Designing a nanobody against a Pseudomonas RidA family protein

The target is a RidA family protein from Pseudomonas: MKIIACENIAPPKGHYSLAVRQGDLIFLSGIIPEIEEGGAQAFEVQVRSVFTKCEAILTASESDLQRVISCTAYIVGIENWELFNSVYAQLMGAHRPVRSVVPVPALHHGSSVELQVIASVL

The starting binder is a nanobody of 119 residues: QVQLQESGGGLVQAGGSLRLSCAASGTTIAGNSMGWYRQAPGKQREWVAGIGILGATKYADFVKGRFTISRDNAKNTVFLQMNSLKPEDTAVYYCNRWDGRSTRTDDPWGKGTQVTVSS

In silico complex, binder last:
Amino acid sequence: MKIIACENIAPPKGHYSLAVRQGDLIFLSGIIPEIEEGGAQAFEVQVRSVFTKCEAILTASESDLQRVISCTAYIVGIENWELFNSVYAQLMGAHRPVRSVVPVPALHHGSSVELQVIASVL
Amino acid sequence: QVQLQESGGGLVQAGGSLRLSCAASGTTIAGNSMGWYRQAPGKQREWVAGIGILGATKYADFVKGRFTISRDNAKNTVFLQMNSLKPEDTAVYYCNRWDGRSTRTDDPWGKGTQVTVSS
Repeated sequence: MKIIACENIAPPKGHYSLAVRQGDLIFLSGIIPEIEEGGAQAFEVQVRSVFTKCEAILTASESDLQRVISCTAYIVGIENWELFNSVYAQLMGAHRPVRSVVPVPALHHGSSVELQVIASVL
Repeated sequence: QVQLQESGGGLVQAGGSLRLSCAASGTTIAGNSMGWYRQAPGKQREWVAGIGILGATKYADFVKGRFTISRDNAKNTVFLQMNSLKPEDTAVYYCNRWDGRSTRTDDPWGKGTQVTVSS
């Protein structure tokens, strides 16, 4: 098992890794949006943020978004499902990994979306 | 069909700079990771830099902070800013799709743009 670091993403402060590689698979910890000064960000901005961070981590691991095999999204409020799906389709294009979108009561740091991903290096 | 046209090469003295451009037609780059590659005479084509769909970048070790890849999806164009050029950077430079690794792609190659760095 190899622990993956990403120069452009702060190392975890808690007892976990950003991502780990085992064989030809990469397992990412839950990614929350980049928190910006000035208050709450629109949900669409948060979705783009988690995917931008996801791409950075995958790129550091010699993978990319086109090699994601499993995507789990936690969203605050079912009312955001349609907007998540729309932004997701724009970002993923023709790529169709297995996916779950799970409404939750709240996420850490006031986030409205958290993304957890498994990808391949093949 | 997909066509890639590289430009911006030329003759430059060591320590100088060049900005390479890659214009795509017949497809959009917006949904694709893109990369720059180079080939010196008698050598195999090697990966130089890559940029993901959402802008994440990666560089070959020999770049050492001297080059910057960027993209402008509205212009359907990828760029390579090359600074602090060395004679070892002399090669024909190509752009193409990139798979997040330093592997070659099956897509057709353009003619490339010659970069020559004199000492």

Residues are numbered sequentially along each chain, without an antibody numbering scheme. All structures and effects here come from computation, and none from experiment.

The site combines a helical surface of the target, around Glu55 and Thr59, with neighbouring loops. The binder's CDR2 loop, from Ile53 to Ala56, hydrogen bonds through its backbone to target Glu55, while its Leu54 rests against target Phe51, Thr52, Glu55, Leu65 and Leu91. Binder Lys58 forms a salt bridge with target Glu62. In CDR3, Trp98 lies on target Thr59, and Asp99 and Arg101 meet target Arg67. This design is our running best to begin with.

Trial 1 makes the edits L54Q and T57H. The prediction is that they weaken binding greatly. Binder Leu54 has largely hydrophobic neighbours, whereas Thr57 only grazes target Thr59. The variant cannot be placed reliably, so its contacts are unknown. A polar glutamine probably suits the leucine's surroundings poorly, though the two edits are not separated.

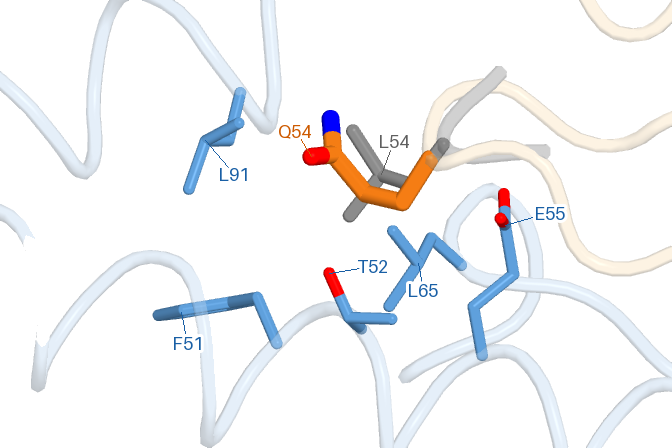
L54Q beside target Phe51, Glu55, Leu65 and Leu91, with the old side chain gray, the new one orange and target residues blue. Dashes in these pictures mark polar contacts in a single prediction; the description keeps to bonds found in a majority of the models.

Trial 2 tests L54K with W98H, and the computed result is a large loss in affinity. No dependable pose emerges. Lysine would bring a charge up to target Phe51 and Leu65, where shedding water is likely to be costly, and histidine offers target Thr59 less surface than tryptophan does. Either could contribute.

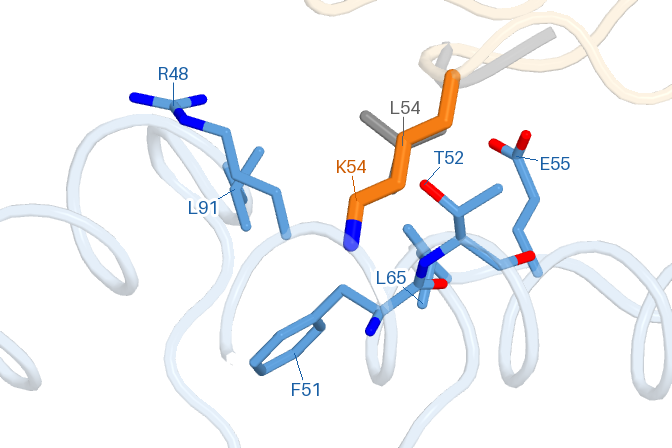
L54K, laid onto the earlier design's pose, with target Arg48, Phe51, Glu55, Leu65 and Leu91.

Trial 3 combines G52Y and R101Y. Of the running best and this variant, the better predicted binder is the running best, by far. Binder Gly52 sits at the edge of target Glu55, and binder Arg101 lies against target Glu62, Arg67 and Leu122 while hydrogen bonding to the backbone of Val121. The variant's position is uncertain, but a ring replacing glycine may crowd CDR2, and tyrosine may not reproduce the arginine's flexible reach.

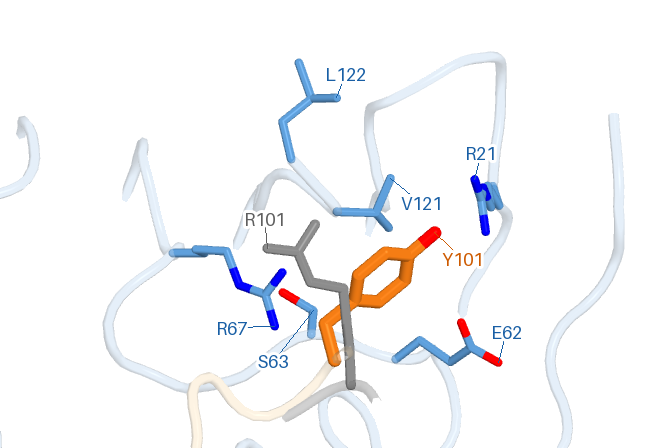
R101Y, laid onto the earlier design's pose, with target Glu62, Arg67, Val121 and Leu122.

Trial 4 introduces G31Q and I53K. Predicted binding improves. In CDR1, Gly31 has no stable contact, but Gln31 hydrogen bonds to the backbone of target Gln90. Binder Ile53 leans on target Gln66, whereas Lys53 hydrogen bonds to it, lies along target Leu65 and reaches the backbone of target Leu91 and Met92. The backbone bond to target Glu55 survives. Lysine plausibly fits because its carbon chain can pack while its amine donates to carbonyl oxygens. Either edit may supply the gain, and both are carried forward.

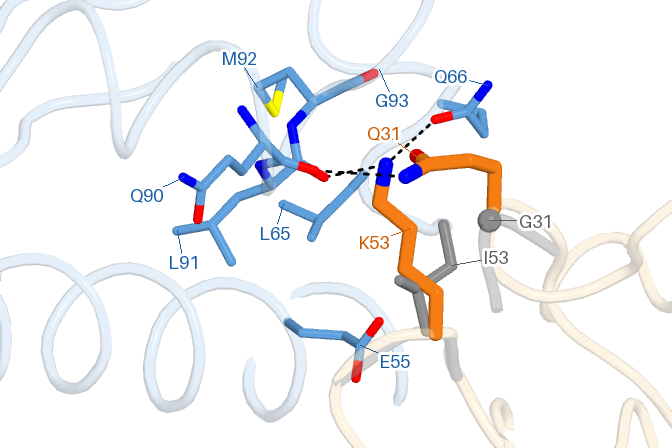
I53K and G31Q with target Glu55, Leu65, Gln66, Gln90, Leu91 and Met92.

Trial 5 pairs K58L with W98N. These edits are expected to weaken binding severely. In the running best, Lys58 and Trp98 both rest on target Thr59, and the variant has no trustworthy pose to compare. Removing a charge and a large ring together may leave this part of the interface too little support in this sequence.

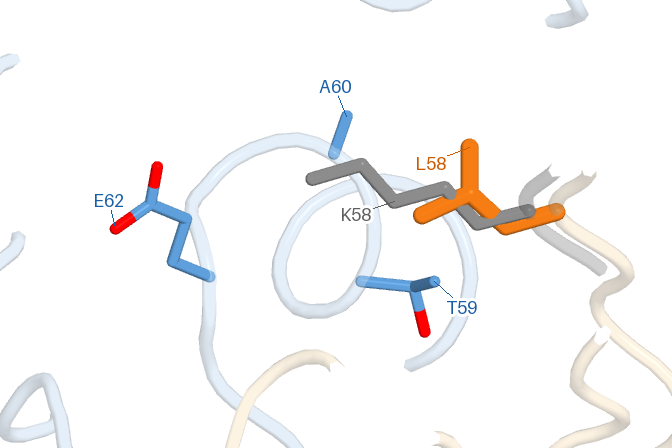
K58L with target Thr59, Ala60 and Glu62.

Trial 6 tests T28D, K58L and W98N, giving a large loss in modelled affinity. Binder Thr28 has no lasting contact with the target, and again the variant's placement is unresolved. Adding an aspartate in CDR1 evidently does not offset the other two edits.

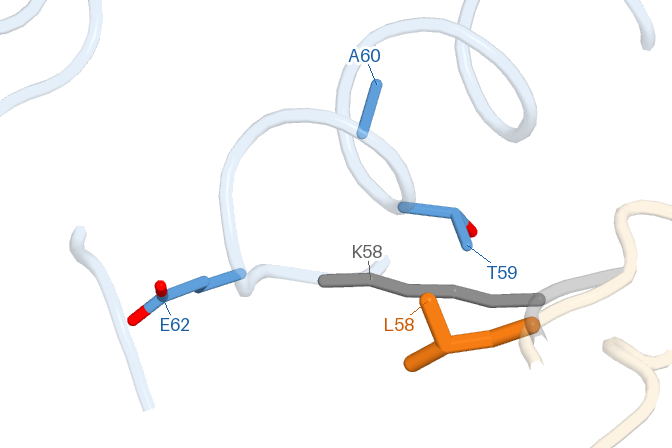
K58L beside target Thr59, Ala60 and Glu62.

Trial 7 makes Q31L and A56E. Between this variant and the running best, the prediction strongly favors the running best. Binder Gln31 bonds to the backbone of target Gln90, and binder Ala56 fits against the target's Glu55 and Ala56. The new contacts cannot be established. However, a leucine side chain cannot hydrogen bond, and glutamate would put bulk and negative charge beside target Glu55, so both edits are suspects.

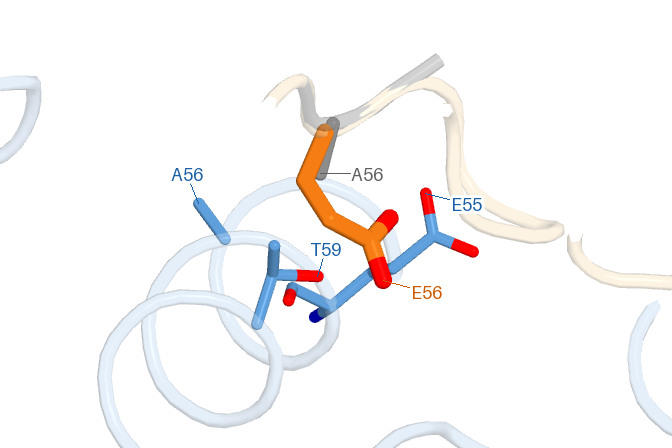
A56E, laid onto the earlier design's pose, with target Glu55, Ala56 and Thr59.

Trial 8 introduces L54F and T57I. Computed binding worsens sharply, and no reliable pose is found. Phenylalanine keeps binder position 54 hydrophobic, so the patch at target Phe51, Leu65 and Leu91 may select for leucine's size and shape as well. Binder Thr57 only brushes target Thr59, but we cannot rule out an effect of replacing it.

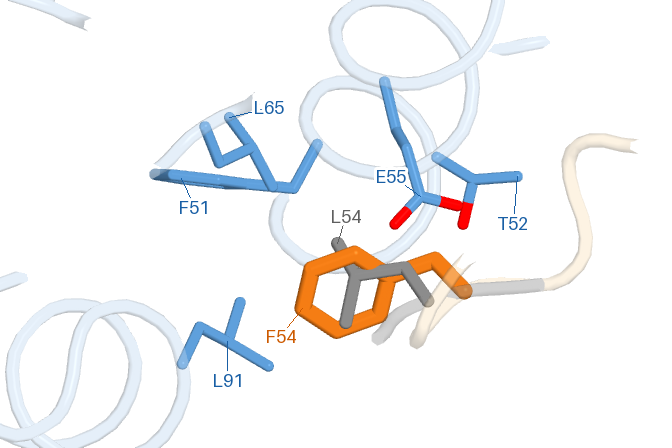
L54F with target Phe51, Thr52, Glu55, Leu65 and Leu91.

Trial 9 combines K58L, W98N and D99V. The prediction is that they strengthen binding. Binder Leu58 keeps the contact with target Thr59, while Asn98 gives up the tryptophan's packing there and hydrogen bonds to target Arg67. Binder Val99 trades the aspartate's backbone bond to that arginine for packing against target Glu62 and Ser63. Elsewhere, binder Ser33 gains packing and a hydrogen bond with target Asp64. Binder Arg101 gains a backbone bond to target Glu62, loses its bond to target Val121 and no longer sits near the like charge of target Arg67.

This variant differs from trial 5 only by D99V, so that edit accounts for the reversal in this background. Perhaps removing a negative charge lets CDR3 settle beside the target's acidic Glu62 and Asp64. Whether the other two edits help is unknown, but all three enter the running best.

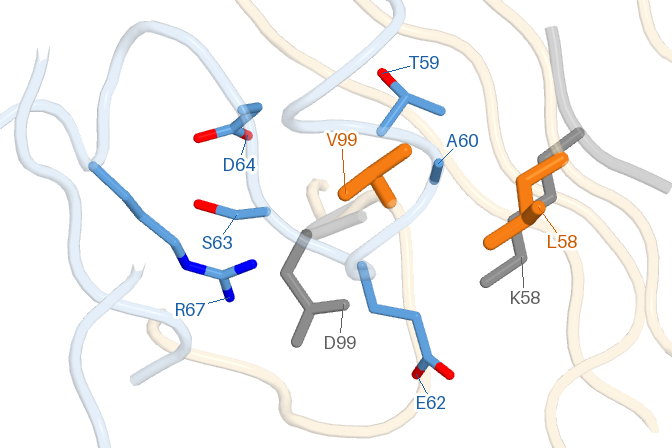
D99V and K58L with target Thr59, Ala60, Glu62, Ser63, Asp64 and Arg67.

Trial 10 tests L54K, T57H and L58E, with a large predicted loss in affinity. The variant cannot be positioned with confidence. Two binder leucines become charged, one facing target Phe51 and Leu65 and the other target Thr59. Lost nonpolar packing is a reasonable explanation, with the role of binder His57 unresolved.

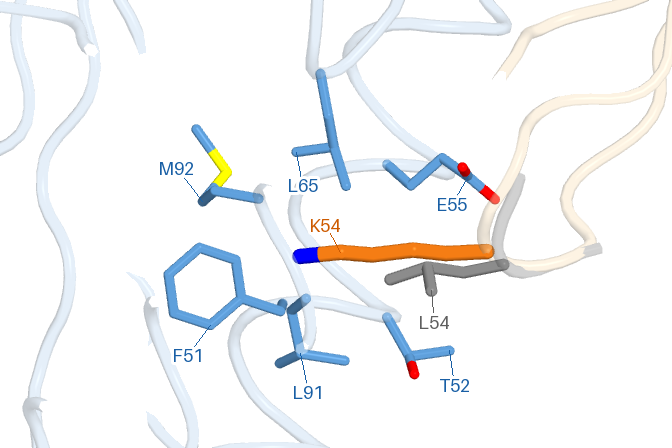
L54K, laid onto the earlier design's pose, with target Phe51, Glu55, Leu65, Leu91 and Met92.

Trial 11 makes S33G, G52P and L58A. Of the two designs, the running best is computed to bind far better. With no settled pose, we can only reason from the old contacts. Glycine removes the serine side chain facing target Asp64, alanine shortens the reach toward target Thr59, and proline may distort the CDR2 backbone beside target Glu55.

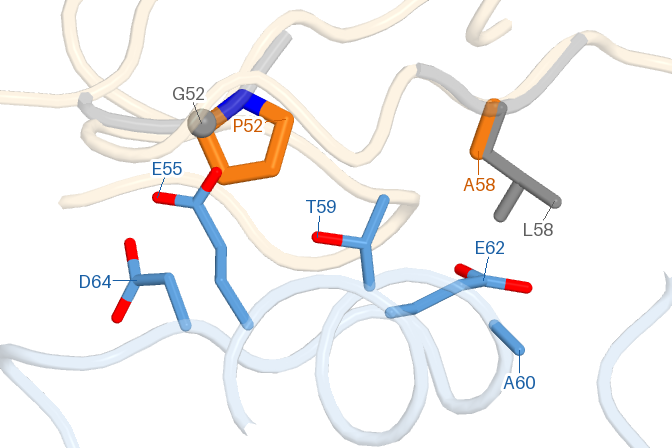
L58A and G52P, laid onto the earlier design's pose, with target Glu55, Thr59, Ala60, Glu62 and Asp64.

Trial 12 introduces N32G and G52A. Modelled binding worsens greatly, and the pose is uncertain. Binder Asn32 and Gly52 make only glancing contact with target Gln66 and Glu55, respectively, so contacts do not explain the result. Loop shape might, since glycine allows tight spacing and unusual backbone angles.

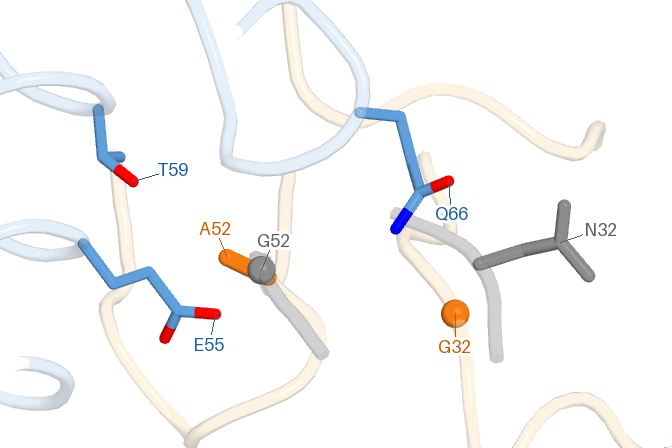
G52A and N32G with target Glu55, Thr59 and Gln66.

Trial 13 pairs T28D with S102N. These edits are expected to strengthen binding. Binder Ser102 only skims target Arg67 and Val121, whereas Asn102 bonds through its own backbone to the arginine and also hydrogen bonds to the valine's backbone. The longer amide side chain plausibly spans a gap that serine cannot. Binder position 28 has no steady contact before or after, which makes S102N the likelier contributor, although it is not tested alone. Both edits are carried forward.

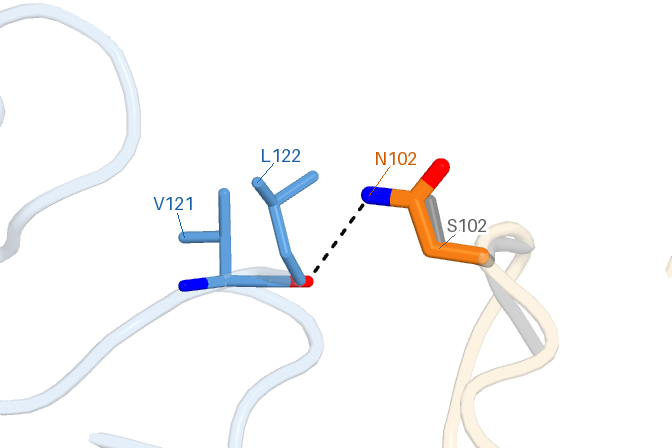
S102N with target Val121 and Leu122.

Trial 14 tests G55L with T57V, and the computed affinity is about unchanged. Binder Leu55 retains the glycine's backbone bond to target Glu55, and Val57, like threonine, hardly meets target Thr59. Neither contact seems to depend much on the side chain. The running best stays as it is.

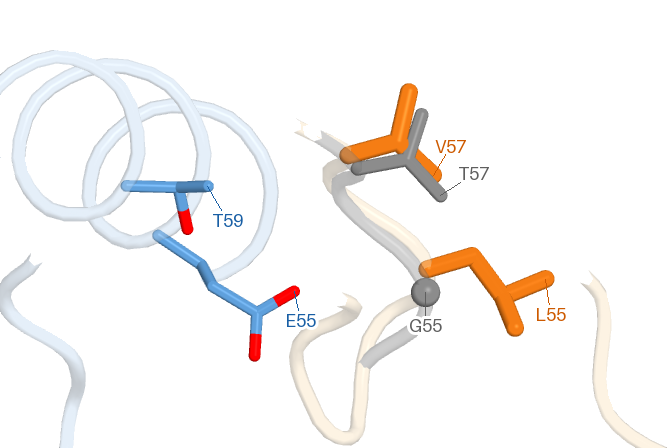
G55L and T57V with target Glu55 and Thr59.

Trial 15 combines K53I and V99R. Of the running best and this variant, the running best is predicted to bind much better. Binder Ile53 keeps the backbone bond to target Glu55 and leans on Gln66, but loses the lysine's contacts with target Leu65 and Leu91. Binder Arg99 gives up the valine's packing on target Glu62 and Ser63, forming a salt bridge with target Asp64 and hydrogen bonds to target Thr59 and the Ser63 backbone.

Those new bonds look attractive, but the neighbours change too. Binder Ser33 gains a bond to target Gln66 and loses its packing on Asp64, while binder Gln31 and Arg101 lose their backbone bonds to target Gln66 and Glu62, respectively. The losses may outweigh the gains, and neither edit can be blamed alone.

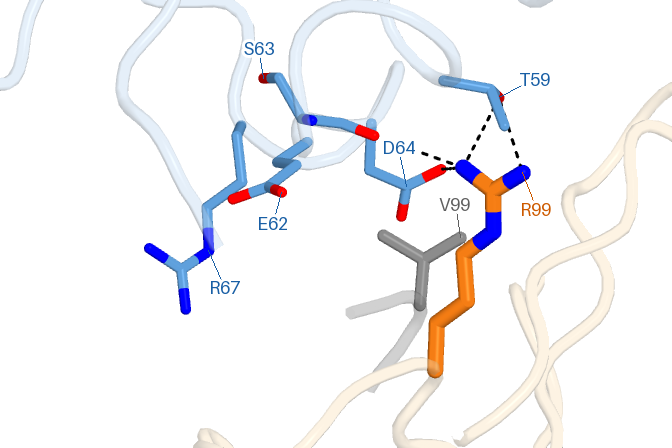
V99R with target Thr59, Glu62, Ser63, Asp64 and Arg67.

The best design overall comes from trial 13 and carries T28D, G31Q, I53K, K58L, W98N, D99V and S102N. It is predicted to bind far better than the start, with a confidently modelled interface.

Its sequence is: QVQLQESGGGLVQAGGSLRLSCAASGTDIAQNSMGWYRQAPGKQREWVAGIGKLGATLYADFVKGRFTISRDNAKNTVFLQMNSLKPEDTAVYYCNRNVGRNTRTDDPWGKGTQVTVSS

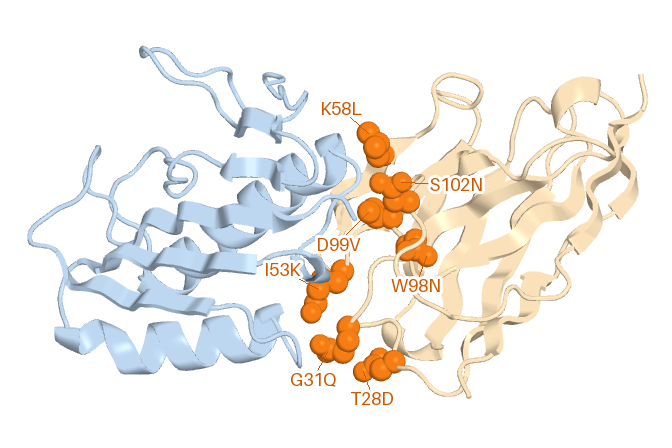
The whole final complex, with the target pale blue, the binder pale orange and side chains that differ from the start as orange spheres.

For this target, the predictions favor a binder whose backbone at positions 53 to 56 hydrogen bonds to target Glu55, with leucine at 54 against target Phe51 and Leu65 and lysine at 53 reaching the backbone of target Leu91. The favored binder also keeps glycine at 52, a small side chain at 56 and leucine at 58 against target Thr59 and Ala60. Binder positions 55 and 57 appear more tolerant.

Along the target's stretch from Glu62 to Asp64, the predictions favor a compact, uncharged valine at binder position 99, supported by the binder's Ser33 hydrogen bond and Arg101 salt bridge. Binder Gln31 and Asn102 add hydrogen bonds to target Gln66 and to target Arg67 and Val121, respectively. Two unedited binder residues also take part, with framework Lys64 pairing with target Glu7 and Arg104 holding target Leu122.

The predictions argue against polar, charged or aromatic replacements for binder Leu54, against replacing Gly52, and against glutamate at 56 or a charge at 99. Most of this advice is inferred from edits made in groups, and context matters, since edits that fare badly in one combination can belong to a better predicted binder in another.